# Designing a minibinder for an Anaerotignum stalk domain-containing protein

An isoleucine on one strand of the target, a stalk domain-containing protein from Anaerotignum, gathers side chains from both a loop and a helix of the starting 86-residue minibinder. Every structure and outcome here comes from computation, with no assay behind it.

Target sequence: SDTTGSTTKLTVPMGENYLTAGETQVTPDAPAYTNAEGYTMLPVRAISTSLGIDNNNVLWDQATRTVTILYGDRIISMTAGSSVMYVNGSSIPTSSSVEIVNDRTFLPMRDLATALGVTDLTWDTDPTTGKTTTVYMNANR

Starting binder: DDLAFLREEFSPAEVREILRALRRKLERAPDDEKKRGFNFFSMSRLSRGEREAVYAFLRANIGAVHLPFPEQKALMLAWIDRQLAQ

Modelled complex:
């Protein structure tokens, strides 16, 4: 597309120690995975910062095991083990619970897209297993 | 310095005005013990400086995000008053 509108394109291969933000390869702290309930789980901090959110605006509270994202006019919070996330204090049910893996927070891909206001979410699947193989997000800056 | 992000963009006088404006809006916000975070605060009703001040508060007081709104408001008002006393 032309350069009159700014977008960030993320490509997130499942199970890999990298993702692509535009033309830049980024190393997330932990790979995306399919959880026990079959949901595609994305690493919250890595995705948020790859979309241009300042790392200082992705906050972790150890006492409550909660990540909070400060993104434009959105204050987003999600707590490990909860199936509810909050955007500006309004509760939004998640498809599967917020999970912590290797000290990193994960959320189902659709719920993370909803939280961040990303409407361009697509994915590839393995036709044999039905599992997601790659997730794509496009977000305007 | 909790206000470092604001000071990068706004003068000291502007920072004080931002904090005072935010304080007035917080005092007017209705208390609802059933709401968490800023349910009664439309972020779109805040100026950009005021939103950055809310973010500065949250970075400094992240546990507040889970409190019932009246408790979160009380903490934020106290924090603002401490910043203005500097």
């Amino acid at each position: 597309s032309d350069t009159t509108g700014s977008t960030t394109k993320l490509t997130v291969p499942m199970g890999e120690n990298y993702l692509t933000a535009g033309e830049t390869q980024v190393t997330p702290d932990a790979p995306a995975y399919t959880n026990a309930e079959g949901y595609t789980m994305l690493p919250v901090r890595a995705i948020s910062t790859s979309l241009g959110i300042d790392n200082n605006n992705v906050l972790w509270d150890q006492a409550t095991r909660t990540v909070t994202i400060l993104y434009g006019d959105r204050i987003i919070s999600m707590t490990a083990g909860s199936s509810v996330m909050y955007v500006n204090g309004s509760s939004i049910p998640t498809s599967s619970s917020v999970e912590i893996v290797n000290d990193r927070t994960f959320l189902p891909m659709r719920d993370l897209a909803t939280a961040l206001g990303v409407t361009d979410l697509t994915w590839d699947t393995d036709p044999t297993t039905g599992k997601t193989t790659t997730v794509y997000m496009n977000a305007n800056r | 310095d909790d206000l470092a992000f604001l000071r990068e963009e706004f003068s000291p006088a502007e920072v004080r005005e931002i904090l005072r404006a935010l304080r007035r809006k917080l005092e007017r916000a209705p208390d609802d013990e059933k709401k968490r975070g800023f349910n009664f605060f439309s972020m779109s009703r805040l100026s950009r400086g005021e939103r950055e001040a809310v973010y500065a508060f949250l970075r400094a007081n992240i546990g507040a995000v889970h409190l019932p709104f009246p408790e979160q408001k009380a903490l934020m008002l106290a924090w603002i008053d401490r910043q203005l006393a500097q």

Each round mutates the reference, the best binder so far, and only an improvement is carried forward.

## The strands and their flanking loops

Problem 1. Binder I62, in helix 4, packs against target L59, D61 and T68. Any predicted binding penalty from I62P?

Solution. None, and no bonus either. Proline keeps only the L59 contact, while binder V65 picks up target S77. The D61 and T68 contacts appear dispensable.

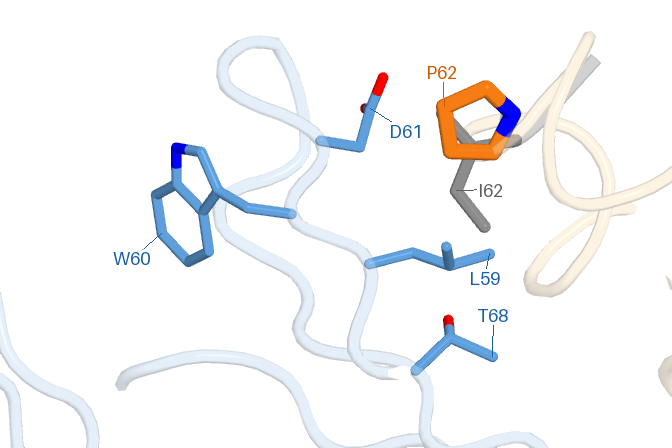
I62P beside target L59, W60, D61 and T68, with the old side chain gray, the new one orange and target residues blue. The close-ups each come from a single predicted structure, whose polar contacts are dashed; the discussion ignores those that don't recur across predictions.

Problem 2. Binder R36, in the loop, grazes target G89; binder R59, in helix 3, hydrogen-bonds to target N57 and rests on target L59. Would R36Q with R59L tighten or loosen the modelled grip?

Solution. Loosen it greatly. Glutamine hydrogen-bonds to target Y86 and, through its backbone, to G89. Leucine still meets target L59 but cannot bond to N57. That loss may matter, though this round cannot separate the mutations.

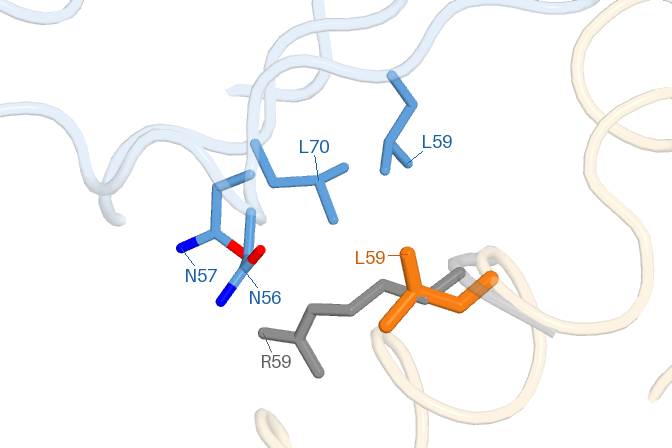
R59L with target N56, N57, L59 and L70.

Problem 3. In the binder's loop, F38 lies against target I75 and N39 against target G89. How do F38M and N39S together affect the computed favourability of binding?

Solution. It is essentially unaffected. Methionine keeps the I75 contact and forms a backbone hydrogen bond with G89, while serine only brushes target N88 and G89. An aromatic ring seems unnecessary at 38.

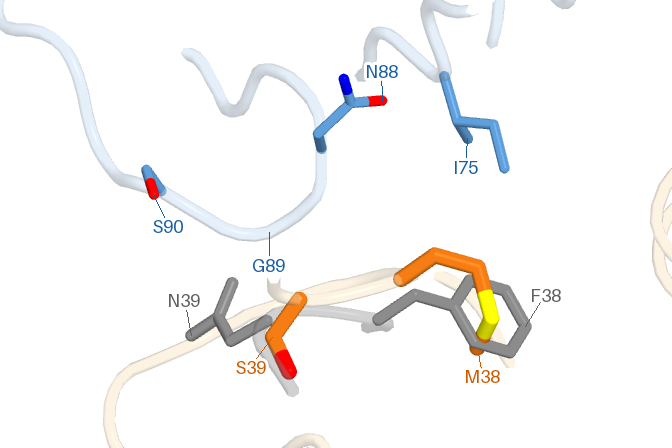
F38M and N39S near target I75, N88 and G89.

Problem 4. Binder I62 still touches target L59, D61 and T68. Tag the predicted binding of I62V: better, worse or tie.

Solution. Tie. Valine, one carbon smaller, holds L59 and D61 but lets go of T68. Like proline, it preserves the nonpolar contact with L59, which may be all this position needs.

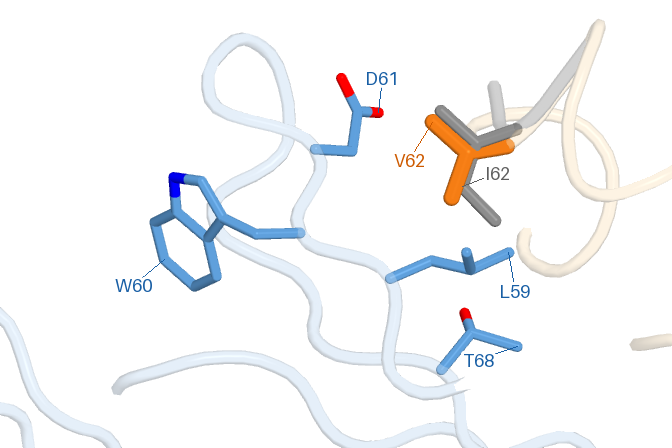
I62V facing target L59, D61 and T68.

## The hydrophobic patch and its rim

Problem 5. Binder Y55, in helix 3, packs on target L70 and I75 and hydrogen-bonds to the backbone of target G72 and R74. Is Y55F predicted to outperform the reference?

Solution. Yes, and it becomes the reference. Without the hydroxyl those hydrogen bonds vanish, but the ring now touches target Y71 and G72 as well as L70 and I75. Perhaps the bonds did not repay the cost of taking the hydroxyl out of water.

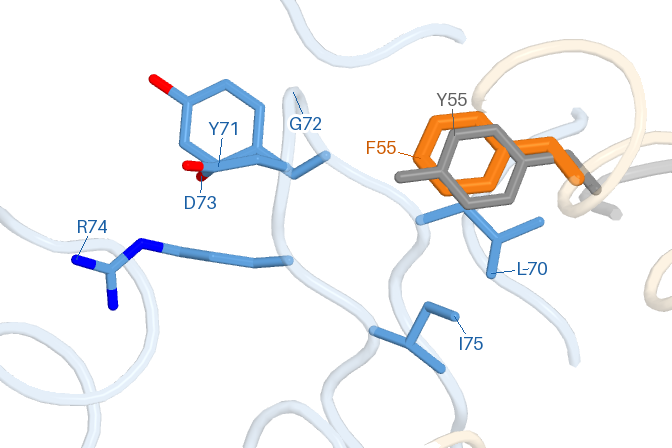
Y55F among target L70, Y71, G72, R74 and I75.

Problem 6. Binder R36 makes only glancing contact with target G89. Does R36Q alone make the binder stick better in the model?

Solution. No, predicted binding stays roughly where it was. Glutamine settles against target Y86 to no clear benefit. This points to R59L as the likelier cause of the drop in round 2.

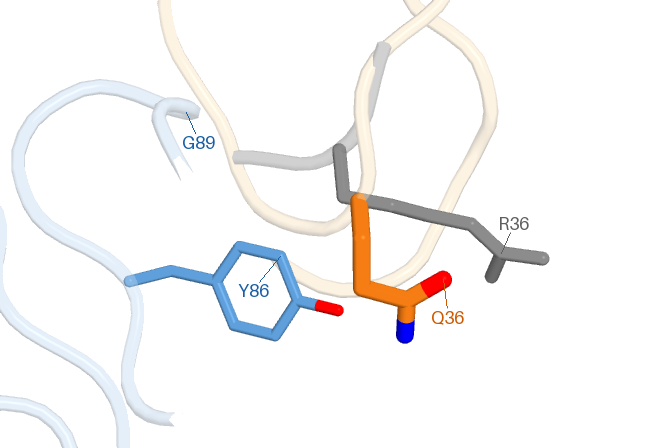
R36Q near target Y86 and G89.

Problem 7. Binder H66, in helix 4, packs against and hydrogen-bonds to target T64 and T66. Any predicted binding penalty from H66V?

Solution. None; it is a bonus, and H66V joins Y55F in the reference. Valine touches both threonines without hydrogen bonds, and may suit their methyl groups. The binder's loop also shifts: K35 and R36 engage target G89, and K35 bonds to target S90, while F38 leaves target I75 and N39 leaves G89. The gain therefore need not be local.

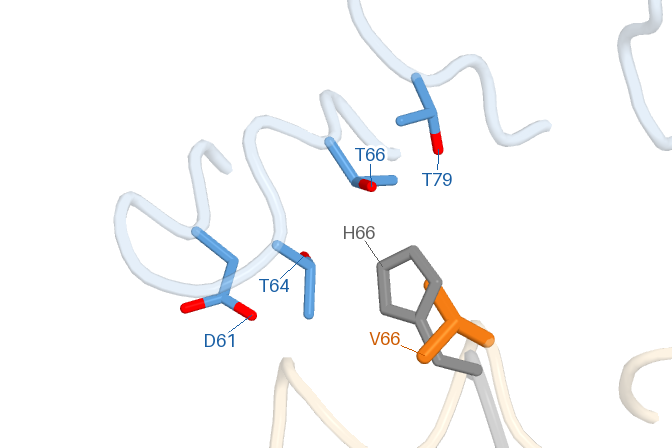
H66V beside target T64 and T66.

Problem 8. On binder helix 3, R51 lies against target D73, and R59 reaches target N57 and L59. Would R51Y with R59I tighten or loosen the predicted grip?

Solution. Loosen it sharply. Tyrosine stays on D73, but isoleucine moves to target L70, giving up both of the arginine's partners. Binder M43 also loses target D73, I75 and N88. The missing N57 bond echoes round 2, although either mutation could contribute.

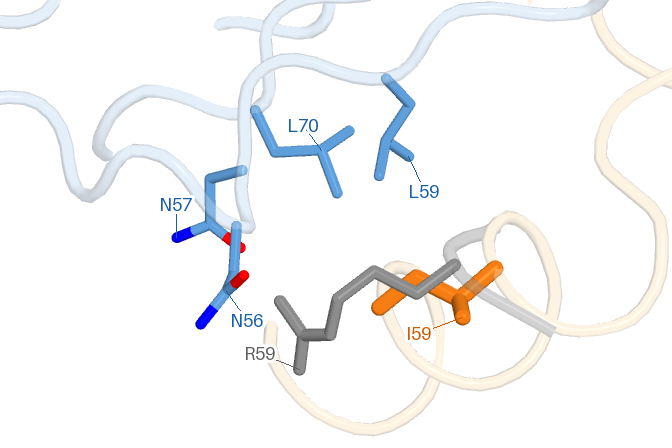
R59I with target N56, N57, L59 and L70.

Problem 9. Binder N39 now just skims target N88. How does N39L affect the computed favourability of binding?

Solution. It hardly moves. Leucine merely brushes target N88 and G89, so its greasy side chain probably finds little to bury. Binder K35 loses target G89 and S90 with no evident cost.

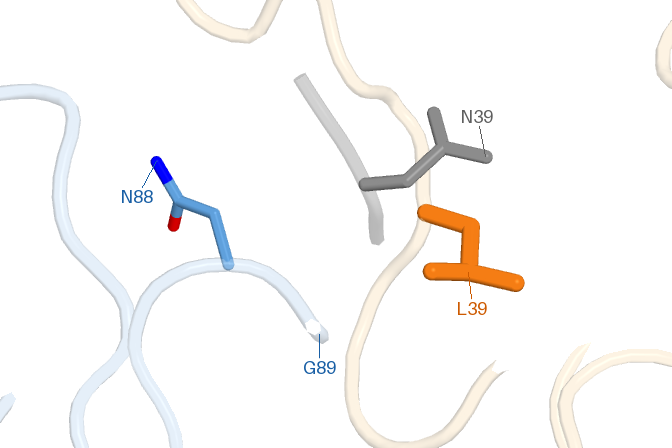
N39L near target N88 and G89.

## Helix 3 and the binder's loop

Problem 10. Binder R51 rests on target D73, and binder F55 on target L70 and I75. Tag the predicted binding of R51K with F55V: better, worse or tie.

Solution. Worse, by a wide margin. Lysine forms a salt bridge with D73, while valine keeps L70 but not I75. Losing the ring plausibly outweighs the new charge pair, but neither mutation is tested alone.

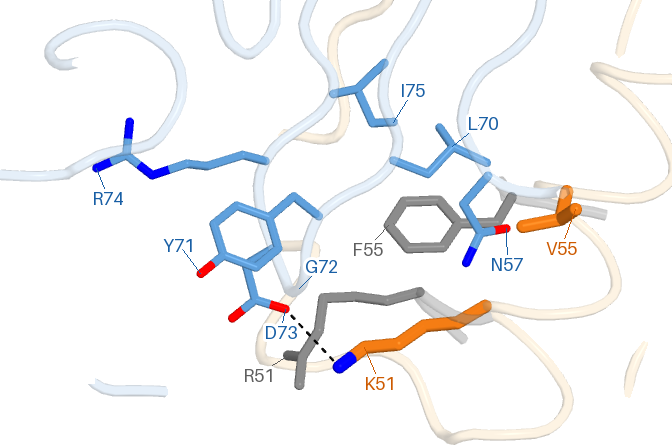
F55V and R51K beside target L70, D73 and I75.

Problem 11. Binder F55 spans target L70 and I75. Is F55M predicted to outperform the reference?

Solution. No, it falls far short. Methionine touches only L70, and elsewhere binder M43 leaves target N88 and binder V65 leaves target S77. A flexible nonpolar chain apparently cannot replace a flat, rigid ring.

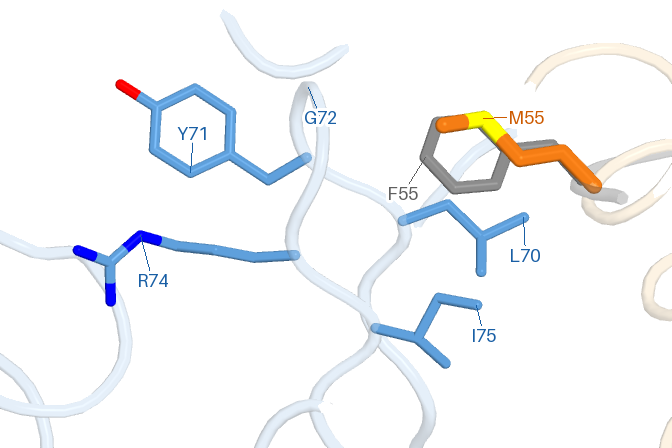
F55M facing target L70, Y71, G72 and I75.

Problem 12. Binder R36 now leans on target Y86 and shares a backbone hydrogen bond with target G89. Does R36M make the modelled binder stick better?

Solution. No, predicted binding is about level. Methionine retains Y86, but the backbone bond goes. As with glutamine, this suggests that position 36 needs no positive charge.

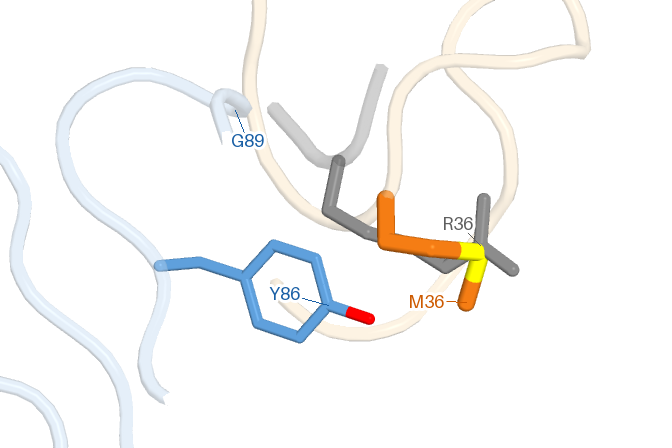
R36M next to target Y86 and G89.

Problem 13. Binder R51 meets target D73, while binder F55 covers target L70 and I75. Any predicted binding penalty from R51L with F55W?

Solution. Yes, a penalty. Leucine scarcely reaches target G72 and D73. Tryptophan spreads over target N57, L70, Y71 and G72 but misses I75, and binder L58 comes off L70. The larger ring may fit poorly, though R51L could share the blame.

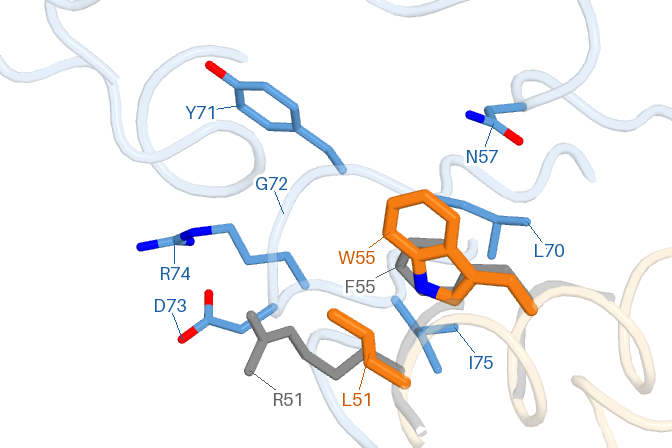
F55W and R51L among target N57, L70, Y71, G72, D73 and I75.

Problem 14. Binder N39 grazes target N88, and binder F55 sits on target L70 and I75. Would N39A with F55E tighten or loosen the computed grip?

Solution. Loosen it. Alanine remains at the fringe, while glutamate touches only L70 and binder L58 loses that residue. Since position 39 has tolerated other changes, F55E is the likelier cause. The contacts do not explain why this variant suffers less than F55M.

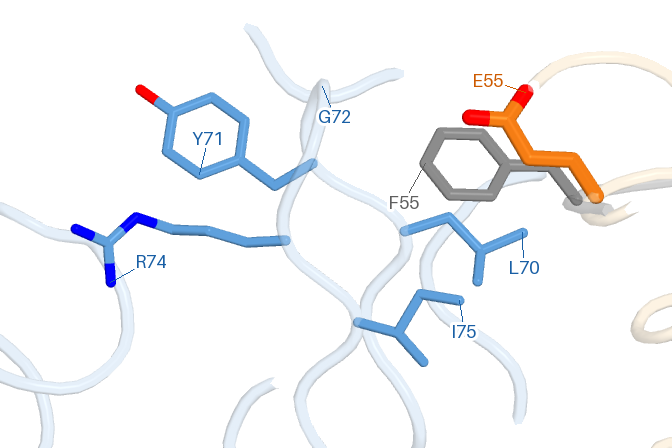
F55E near target L70, G72, R74 and I75.

Problem 15. Binder G37 hovers by target G89, and the backbone of binder F38 hydrogen-bonds to it. How do G37F and F38Q together affect the predicted favourability of binding?

Solution. It is about the same. Both new side chains reach target I75, and glutamine also touches target N88 and bonds to target S77. Binder F41 joins the interface, but binder K35 and R36 lose their links to target G89, so gains and losses may cancel.

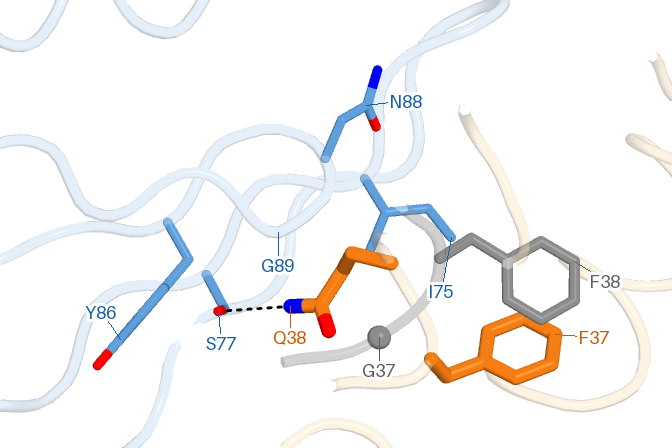
G37F and F38Q around target I75, S77, N88 and G89.

## Around the target's asparagine loop and L70

Problem 16. Binder F5, in helix 1, touches target N56; binder P70, in helix 5, has no lasting target contact. Tag the predicted binding of F5H with P70A: better, worse or tie.

Solution. Better, and both enter the reference. Neither new residue holds a steady contact. In the binder's loop, F38 and N39 return to target I75 and G89, while K35 and R36 release G89. These contacts do not explain the gain. Alanine might steady its helix, but neither mutation can be credited alone.

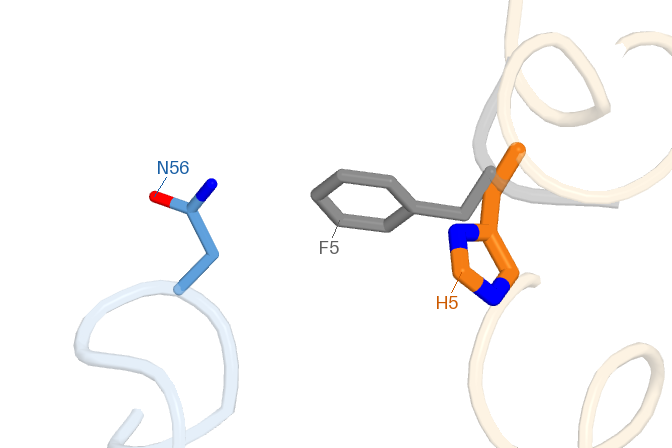
F5H with target N56.

Problem 17. Binder R59 hydrogen-bonds to target N57 and packs on target L59. Is R59L alone predicted to outperform the reference?

Solution. No, it underperforms badly. The binder adopts a different pose, with the leucine on target I75. Every replacement tried at 59 loses the N57 bond and appears in a much poorer design, suggesting that arginine's long reach and polar tip help position the binder.

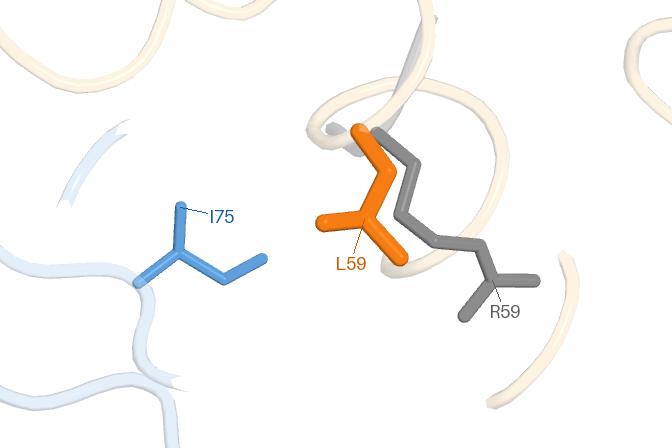
R59L near target I75, with the old binder laid onto the new pose.

Problem 18. In this reference, binder F55 packs on target L70. Does F55I make the binder stick better in the model?

Solution. No, predicted binding becomes much worse. Isoleucine also touches L70, and binder R59 and I62 even add contacts with target N56 and T68, so contacts alone do not explain the drop. Shape probably matters: a branched side chain is a poor copy of a ring.

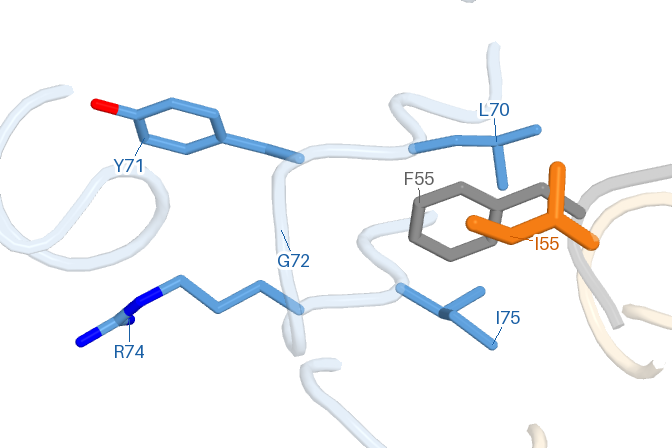
F55I beside target L70, Y71, G72 and I75.

## The whole interface

The best design comes from round 16 and carries F5H, Y55F, H66V and P70A. Its predicted binding is far better than the starting binder's, and its interface is modelled with confidence.

Final binder: DDLAHLREEFSPAEVREILRALRRKLERAPDDEKKRGFNFFSMSRLSRGEREAVFAFLRANIGAVVLPFAEQKALMLAWIDRQLAQ

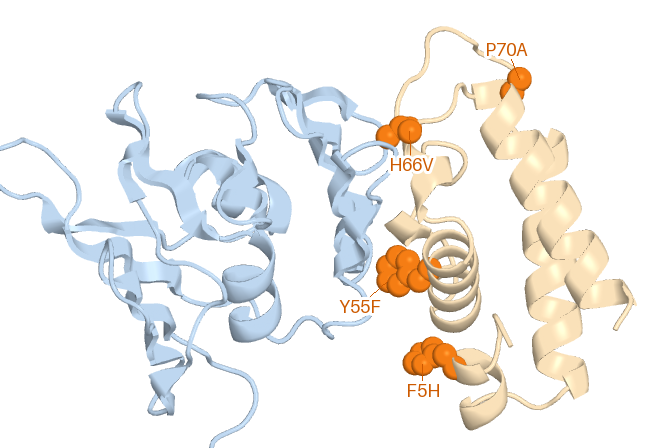
The final complex, with the target pale blue, the binder pale orange and side chains that differ from the start as orange spheres.

The predictions favor nonpolar cover over target L70 and I75, supplied by binder F55, L58, M43 and F38, although M43 and L58 are never varied. Position 55 does best with phenylalanine; designs with tyrosine, tryptophan, or aliphatic or acidic side chains there all rank lower. Position 59 favors arginine, bonded to target N57 and resting on target L59, and nonpolar replacements look best avoided. At 66, compact valine is preferred to histidine against target T64 and T66.

Binder R51, against target D73, changes only alongside other mutations and always in poorer designs, so keeping it is the cautious choice. H5 and A70 are supported only as a pair. Position 62 accepts smaller nonpolar residues against target L59, and loop positions 36 to 39 tolerate varied chemistry. Above all, the predictions favor keeping the phenyl ring at 55 and the arginine at 59 over trading either for extra contacts at the rim.